# Nanobody swaps against the RIIa domain-containing protein of Rhodosorus marinus

Target sequence: MEEASAEEDLISEVEAVLRELTKECLRTQPKDMPGFCRSFLAPGSSGSEPDPVRPGLKQRPDDWLEFSTELEQTLKDLTKACLLEKPRDVRNFCYSYFQRRIGNK

Starting nanobody (VHH), numbered sequentially along the chain: QVQLQESGGGLVQPGGSLRLSCAASGSSISTYYVGWYRQPPGKQREWVATITIGGFTFYADSVKGRFAISRDNAKNTVYLQMNDLKPEDTAVYYCNAFDGYDDSWGQGTQVTVSS

The two are predicted to dock like this:
Amino acid sequence: MEEASAEEDLISEVEAVLRELTKECLRTQPKDMPGFCRSFLAPGSSGSEPDPVRPGLKQRPDDWLEFSTELEQTLKDLTKACLLEKPRDVRNFCYSYFQRRIGNK
Amino acid sequence: QVQLQESGGGLVQPGGSLRLSCAASGSSISTYYVGWYRQPPGKQREWVATITIGGFTFYADSVKGRFAISRDNAKNTVYLQMNDLKPEDTAVYYCNAFDGYDDSWGQGTQVTVSS
């Protein structure tokens, strides 16, 4: 019971981060998705602001397919990493995840 | 341009279940992010659930654990399974499809949860 509750808390925190990322990525449709996600998750970043419209660039079908494929793969990879590592602070883990994907070794 | 038609609404007692369907025509639903929204009597339309192209699902806190959104691309349809219904779930339910450029909306289906 306690183990199921802890797993439910992890899943809930992962879902919350993915929800925020999905919302903002759909709103901005960034070309550099790892860079955007890192910046959005950075400590001290004020996450959301109500966005009553989806402003920004109008997309051609080709751009949408490429963007949506990258977003889906990003969500899948991030989810897998979170469930394997079971971090205490999911948001900070996700920030570090993207930081490693951008930075030099 | 995709056209959407909701169905499956009705009158149900508290604790009951309904399954809403959002049937798409004119385009394949497989390339759309699809959401369910609802408008309770006298209130603003509110977000309920979303399913992504890749099958990730997100829910409003008020429906988590009770509602499940799903997609059947072969039938060109998205569903909302609503369990453990409560009077506050009474609303007109709308589906929405987003392709990165345009939103498409259905006409809505009424759900009434009453003793």
């Amino acid at each position: 019971m306690e183990e199921a509750s802890a797993e439910e808390d992890l899943i809930s925190e992962v879902e919350a981060v993915l929800r925020e990322l999905t919302k903002e990525c759909l709103r901005t449709q960034p070309k550099d998705m790892p860079g955007f996600c890192r910046s959005f998750l950075a400590p001290g970043s004020s996450g959301s602001e109500p966005d009553p419209v989806r402003p920004g660039l109008k997309q051609r079908p080709d751009d949408w397919l490429e963007f949506s494929t990258e977003l889906e793969q990003t969500l899948k990879d991030l989810t897998k990493a979170c469930l394997l590592e079971k971090p205490r602070d999911v948001r900070n883990f996700c920030y570090s995840y993207f930081q490693r994907r951008i930075g030099n070794k | 341009q995709v056209q959407l038609q909701e169905s499956g609404g009705g009158l149900v007692q508290p604790g009951g279940s309904l399954r809403l369907s959002c049937a798409a025509s004119g385009s394949s639903i497989s390339t759309y992010y699809v959401g369910w929204y609802r408008q309770p009597p006298g209130k603003q339309r509110e977000w309920v659930a979303t399913i992504t192209i890749g099958g990730f699902t997100f829910y409003a806190d008020s429906v988590k654990g009770r509602f499940a959104i799903s997609r059947d691309n072969a039938k060109n349809t998205v569903y909302l399974q609503m369990n453990d219904l409560k009077p506050e779930d009474t609303a007109v339910y709308y589906c929405n499809a987003f392709d990165g450029y345009d939103d498409s909306w259905g006409q809505g289906t009424q759900v009434t949860v009453s003793s």

All structures, and all judgments of whether a swap helped, hurt or preserved binding, were computed rather than measured.

## Round 1: F56->L + Y101->L

This pair was a predicted downgrade to binding. Binder F56 in CDR2 had packed against target L18, L75 and K76, and binder Y101 in CDR3 against target K58. Leucine may have covered these surfaces less well than an aromatic ring, but the variant had no reliable pose to confirm this. The starting design remained the incumbent.

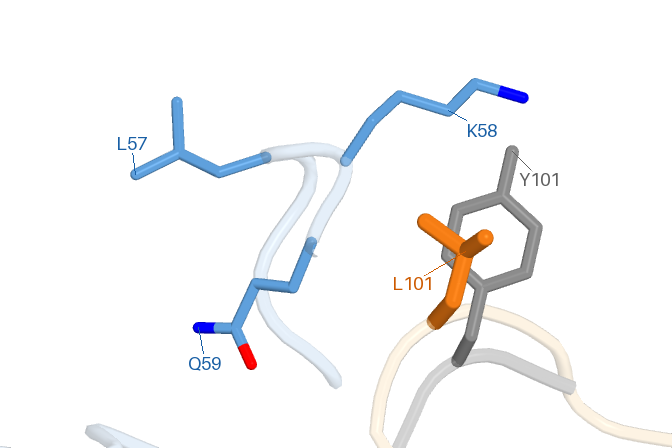
Y101->L near target L57, K58 and Q59, with the old side chain gray, the new one orange and target residues blue. Here and below, any dashes link polar atoms that lie close in one sampled model; the text follows the consensus of the predictions, so the two can differ.

## Round 2: F98->Q

For binding to the target, F98->Q was predicted to be detrimental, and it was dropped. The CDR3 phenylalanine had rested on target W64, whereas glutamine lay against target R54 and P55. Binder W47 and T50 gained contacts with that loop, but binder T31 and I53 lost theirs with W64, apparently a poor exchange in this setting.

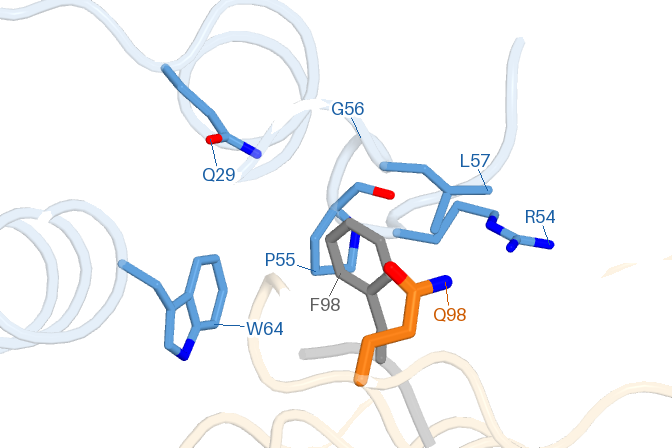
F98->Q near target R54, P55 and W64.

## Round 3: D99->S + G100->A

Carrying these swaps, the binder formed a far weaker predicted interaction than the incumbent. Binder D99 and G100 in CDR3 had made backbone hydrogen bonds to target W64 and Q29, respectively. Such bonds depend on loop shape, which the swaps may have disturbed, although the variant could not be placed with confidence.

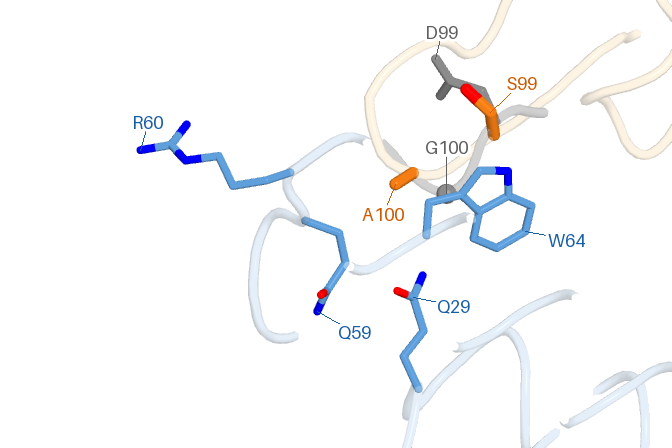
D99->S + G100->A laid onto the earlier pose, near target Q29, R60 and W64.

## Round 4: G100->R

Predicted binding after G100->R was much weaker, and no dependable pose emerged. Glycine allows backbone angles that other residues resist and needs no room for a side chain. Either property could have supported the bond from binder G100 to target Q29.

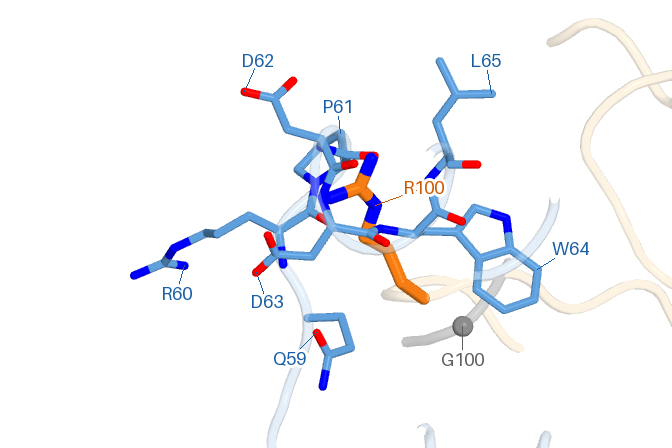
G100->R laid onto the earlier pose, near target Q59, R60 and W64.

## Round 5: F56->L + G100->A

With this pair, the modelled complex appeared far less stable than the incumbent, and its pose was uncertain. The swaps removed both the binder ring on target L18, L75 and K76 and the glycine bonded to target Q29. Each had already appeared in an unfavorable pair, but their separate costs remained unknown.

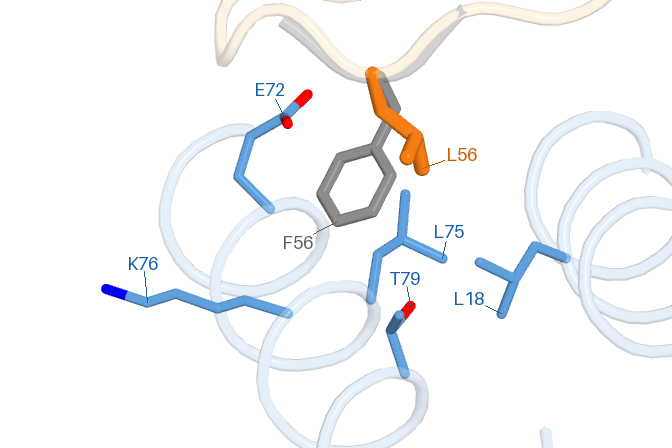
F56->L laid onto the earlier pose, near target L18, L75 and K76.

## Round 6: Y33->E + G54->D + F98->Y

Taken together, these swaps appeared to strongly disfavor predicted binding. Binder Y33 in CDR1 had packed on target L26 and W64 and hydrogen-bonded to target E72, as had the backbone of binder G54 in CDR2. Binder F98 had also touched W64. New acidic groups near E72 may have been repelled, but no trustworthy pose was available to check.

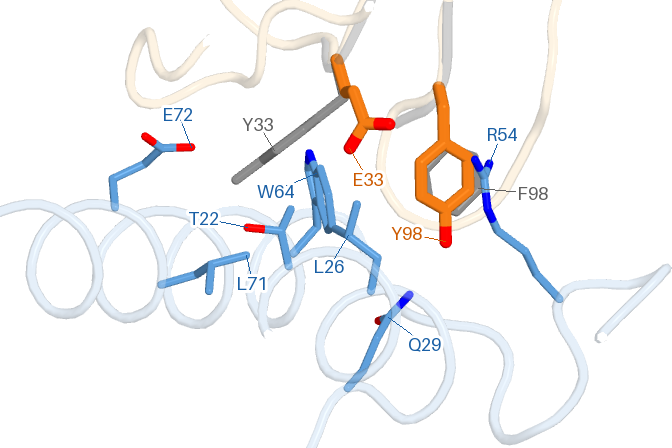
Y33->E + F98->Y laid onto the earlier pose, near target L26, W64 and E72.

## Round 7: T52->Y + F56->E

This CDR2 pair amounted to a large predicted downgrade, with no convincing pose. Binder T52 had hydrogen-bonded to target E72, and tyrosine may have been too bulky for that role. Glutamate at binder position 56 would also have brought a charge toward the nonpolar target L18 and L75.

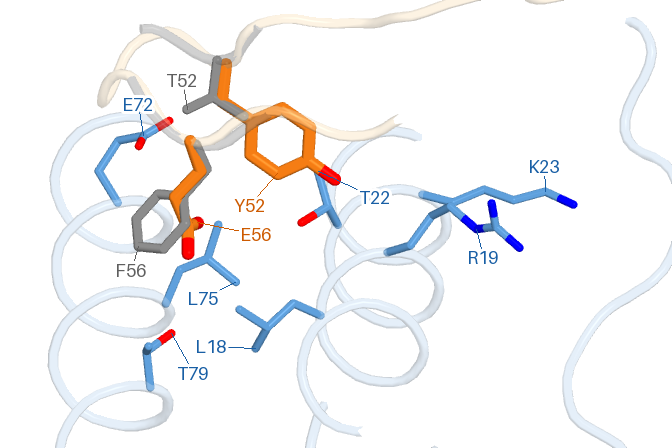
T52->Y + F56->E laid onto the earlier pose, near target L18, E72 and L75.

## Round 8: F98->I

For predicted binding, F98->I was beneficial, and the variant became the incumbent. Isoleucine left target W64 for target R54, P55 and L57, while binder Y33 and Y37 also engaged that loop. Binder T31 and G100 lost their backbone bonds to target W64 and Q29. Glutamine had moved similarly in round 2, so the difference may have come from nonpolar packing that reached L57.

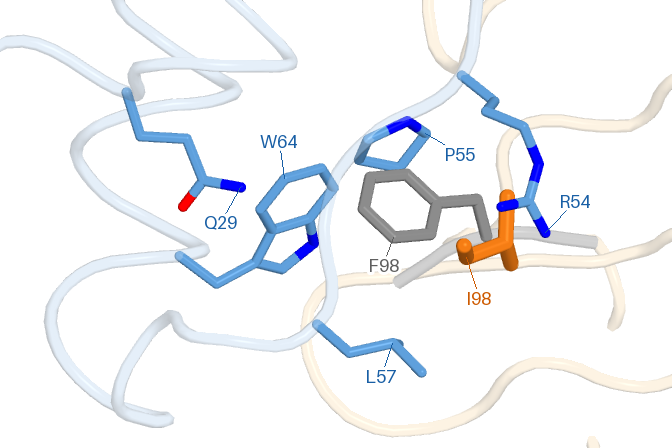
F98->I near target R54, P55, L57 and W64.

## Round 9: F56->R + D103->L

The binder carrying this pair was predicted to interact far more weakly than the incumbent, and its placement was unresolved. Binder D103 in CDR3 had formed a salt bridge with target R54 and touched target L57. Leucine could not keep that bridge, while arginine at binder position 56 would have put positive charge near target K76. Either could have contributed.

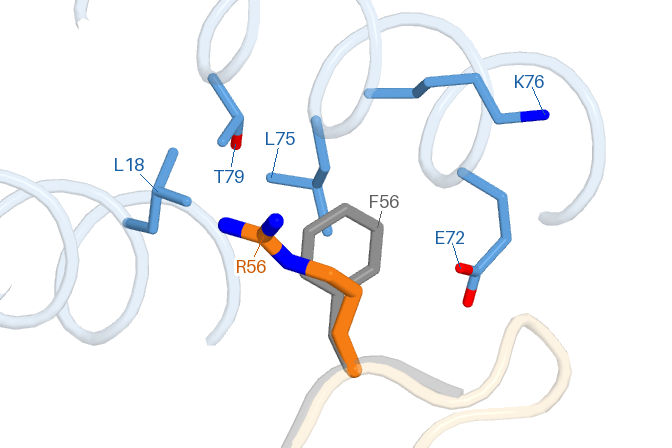
F56->R laid onto the earlier pose, near target L18, L75 and K76.

## Round 10: I53->V + I98->Q

Computed binding after these swaps was much weaker, with no reliable pose. Binder I53 in CDR2 had only grazed target W64, S68 and E72, whereas binder I98 had packed on target R54, P55 and L57. Losing the latter packing seemed the likelier cause, although the pair did not isolate it.

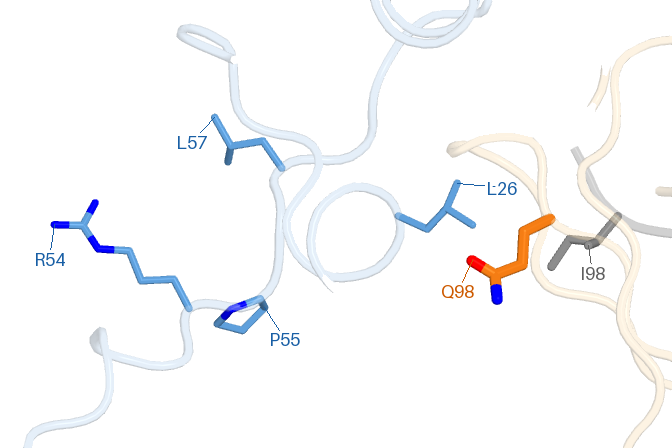
I98->Q near target R54, P55 and L57.

## Round 11: G54->R + Y59->G

Carrying these CDR2 swaps, the modelled complex appeared more stable, and it became the incumbent. The new binder R54 kept the backbone bond to target E72, packed on E72 and T69, and hydrogen-bonded to T69. At binder position 59, the backbone bond moved from target R19 to E15.

The pose also shifted. Binder T31 engaged target R60, W64 and L65, while binder Y33 lost target P55 and its bond to E72, and binder Y37 lost target P52. The gain may have reflected this reseating as much as either side chain.

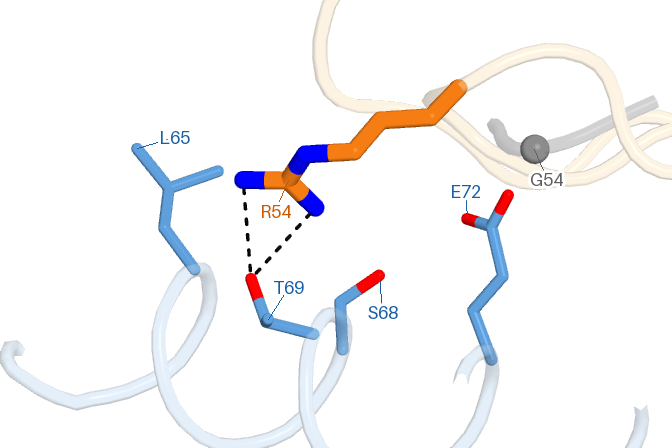
G54->R near target T69 and E72.

## Round 12: T31->V + I53->V

Taken as a pair, these swaps appeared to favor predicted binding, and both were carried forward. Binder V31 in CDR1 gave up threonine's hydrogen bond to target R60 but kept the backbone bond to target W64 and the packing on L65, a plausible partner for a nonpolar side chain. Binder V53 only brushed W64, where isoleucine had packed. The contacts did not readily explain the gain.

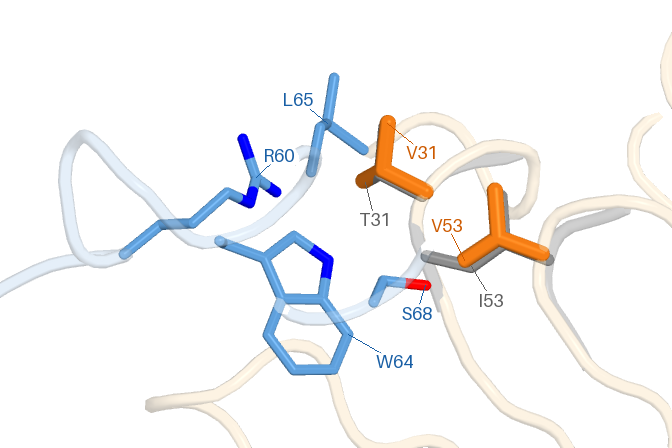
T31->V + I53->V near target R60, W64 and L65.

## Round 13: Y32->H + F56->L + G59->H

This set was a severe downgrade to predicted binding. Binder Y32 and G59 had only skimmed target R60 and E15, but binder F56 had packed on target L18, E72, L75 and K76. The pose shifted, none of the new residues held a steady contact, and binder V31, Y33 and F58 also lost interactions. Removal of the F56 ring was a plausible, though unisolated, cause.

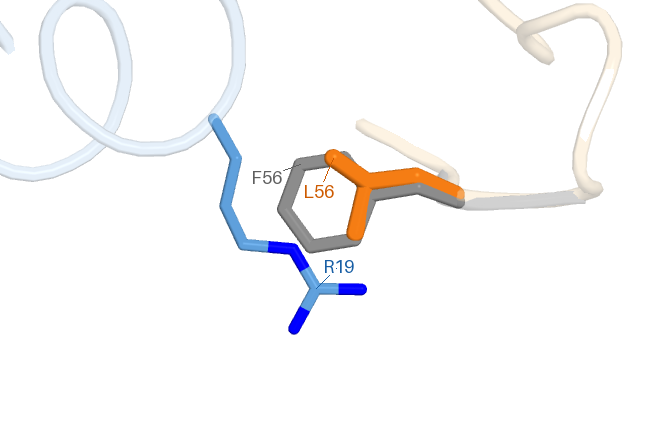
F56->L near target R19, with the old binder laid onto the new pose.

## Round 14: Y101->R

For binding, Y101->R was computed to be detrimental, and tyrosine was kept. Both residues packed along target L57, K58 and Q59 and hydrogen-bonded to the K58 backbone, so the contacts did not explain the loss. Added positive charge near target K58 and R60 was one possibility.

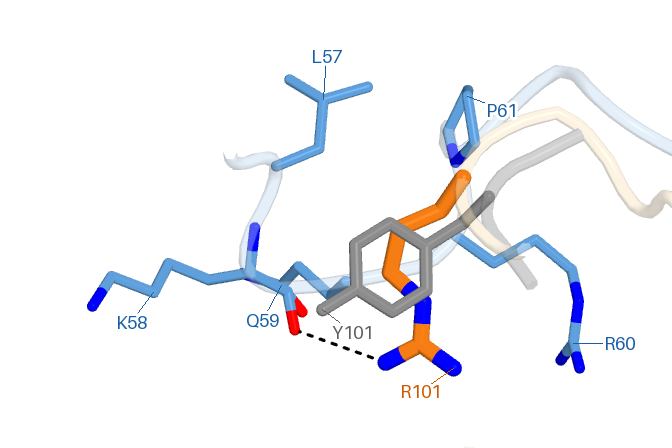
Y101->R near target L57, K58, Q59 and R60.

## Round 15: V53->L

With V53->L, the predicted interaction roughly matched that of the incumbent, which was retained. Leucine packed on target S68, which valine had only grazed, but binder Y33 lost its hydrogen bond to S68. The two effects may have cancelled.

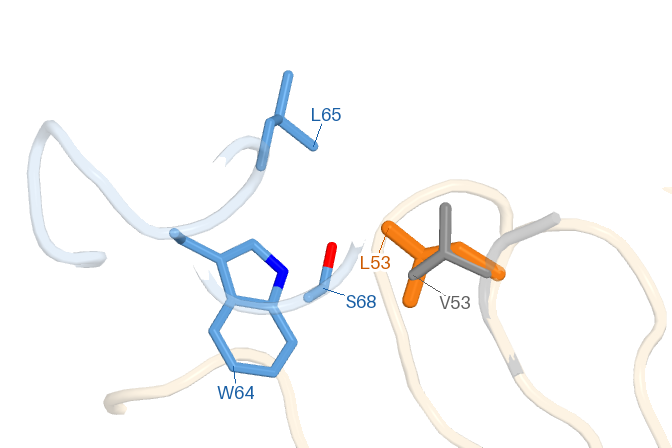
V53->L near target W64, L65 and S68.

## Round 16: R54->N + G59->D + I98->Q

Predicted binding after these swaps was stronger, and all were carried forward. Binder N54 gave up arginine's bond to target T69 and added one to target E72, a good partner for an amide. Binder D59 made a backbone bond to target E15 despite their like charges, and binder framework K64 gained packing on target S12.

Binder Q98 packed on target L26, as isoleucine had by this stage. That change of surroundings may explain why glutamine was tolerated here, unlike in rounds 2 and 10.

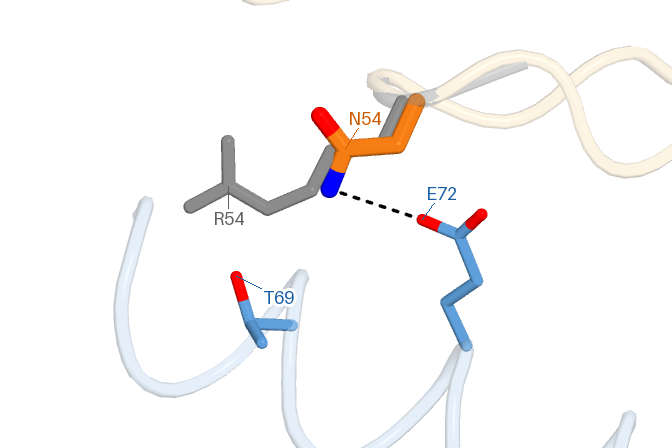
R54->N near target T69 and E72.

## Round 17: D59->Y + Q98->F

With both starting residues restored, the modelled complex appeared far less stable than the incumbent. Binder Y59 lost the bond to target E15 and scarcely reached R19, while binder F98 left target L26 for W64. Binder V53 gained target L65, but binder Y33 lost target T22, S68 and L71. The restored rings seemed a poor match for the shifted pose.

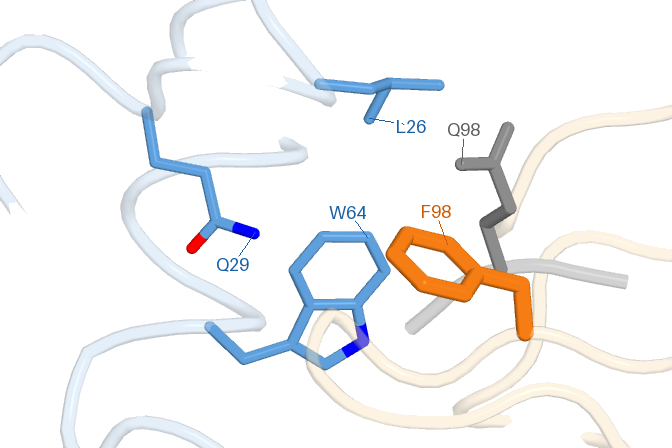
Q98->F near target L26, Q29 and W64.

## Round 18: S27->Q

Taken on its own, S27->Q appeared about neutral for predicted binding and was not adopted. Both side chains at this CDR1 position made only glancing contact with target R60, suggesting a site at the rim of the interface.

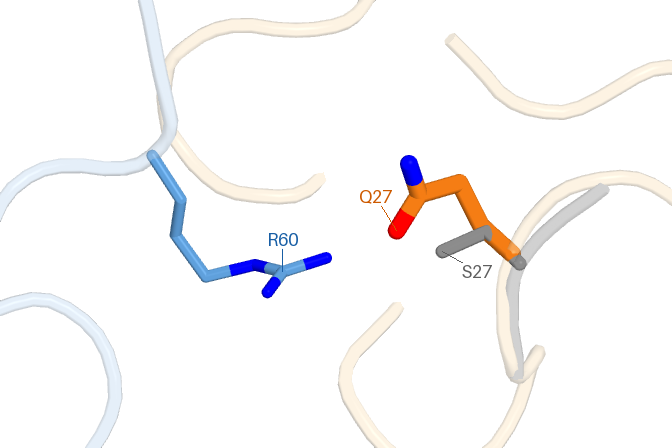
S27->Q near target R60.

## Round 19: D59->A + D99->G

This pair was a large predicted downgrade, and no credible pose remained. Binder D99 had packed on target R60 and W64 and formed a salt bridge with R60, which glycine could not supply. Alanine might also have unsettled the backbone bond from binder position 59 to target E15.

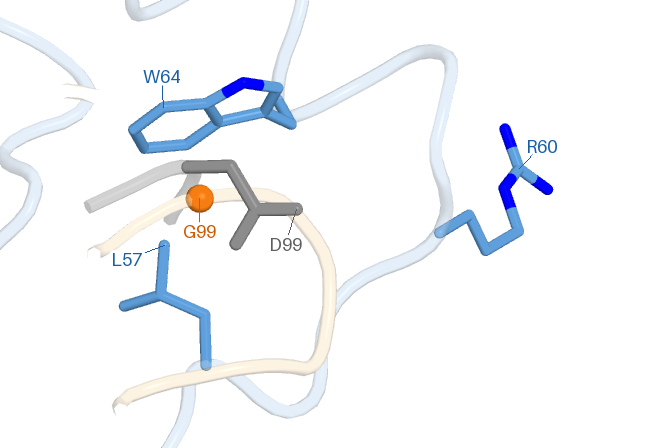
D99->G near target L57, R60 and W64.

## The final design

The round 16 design was the best overall, with a confidently modelled interface and far better predicted binding than the start. Its net changes were T31->V + I53->V + G54->N + Y59->D + F98->Q.

Final sequence: QVQLQESGGGLVQPGGSLRLSCAASGSSISVYYVGWYRQPPGKQREWVATITVNGFTFDADSVKGRFAISRDNAKNTVYLQMNDLKPEDTAVYYCNAQDGYDDSWGQGTQVTVSS

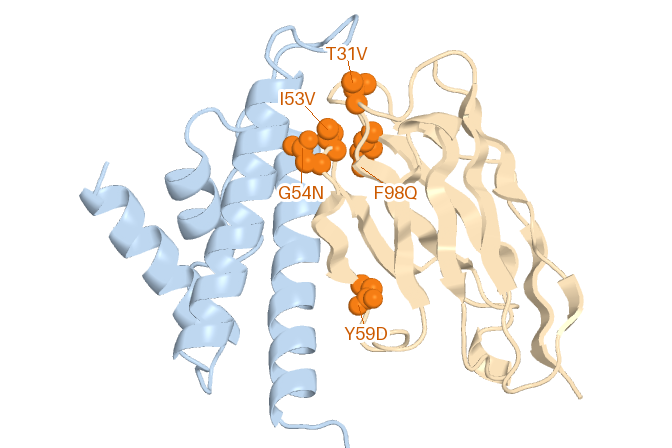
The final complex, with the target pale blue, the binder pale orange and side chains that differ from the start as orange spheres.

## What the predictions favor against this target

The predictions favored an aromatic core against the target's helices. Binder Y33 covered target T22, L26, W64, S68 and L71, while binder F56 and F58 shared target L18 and L75. Every variant replacing F56 fared worse, although each carried other swaps.

Around this core, the favored design met target E72 with small, neutral hydrogen-bonding residues, binder T52 and N54, and target L65 with the compact, nonpolar binder V31. Binder D59 reached target E15 through its backbone, and binder K64 formed a salt bridge with E15. Framework Y37 and W47 packed on target R19.

In CDR3, the models favored an acid at position 99 for target R60, glycine at 100 beside target Q29, and tyrosine at 101 along target L57 to Q59. Position 98 depended on the pose, with isoleucine or glutamine resting on target L26 in the later designs. Binder positions 27 and 53 tolerated modest changes.

The clearest swaps to avoid were arginine at binder position 100 or 101, each tested alone. Combined swaps also argued against replacing D99, putting acids at 33 and 54, enlarging T52, or returning rings to 59 and 98 after the pose had shifted.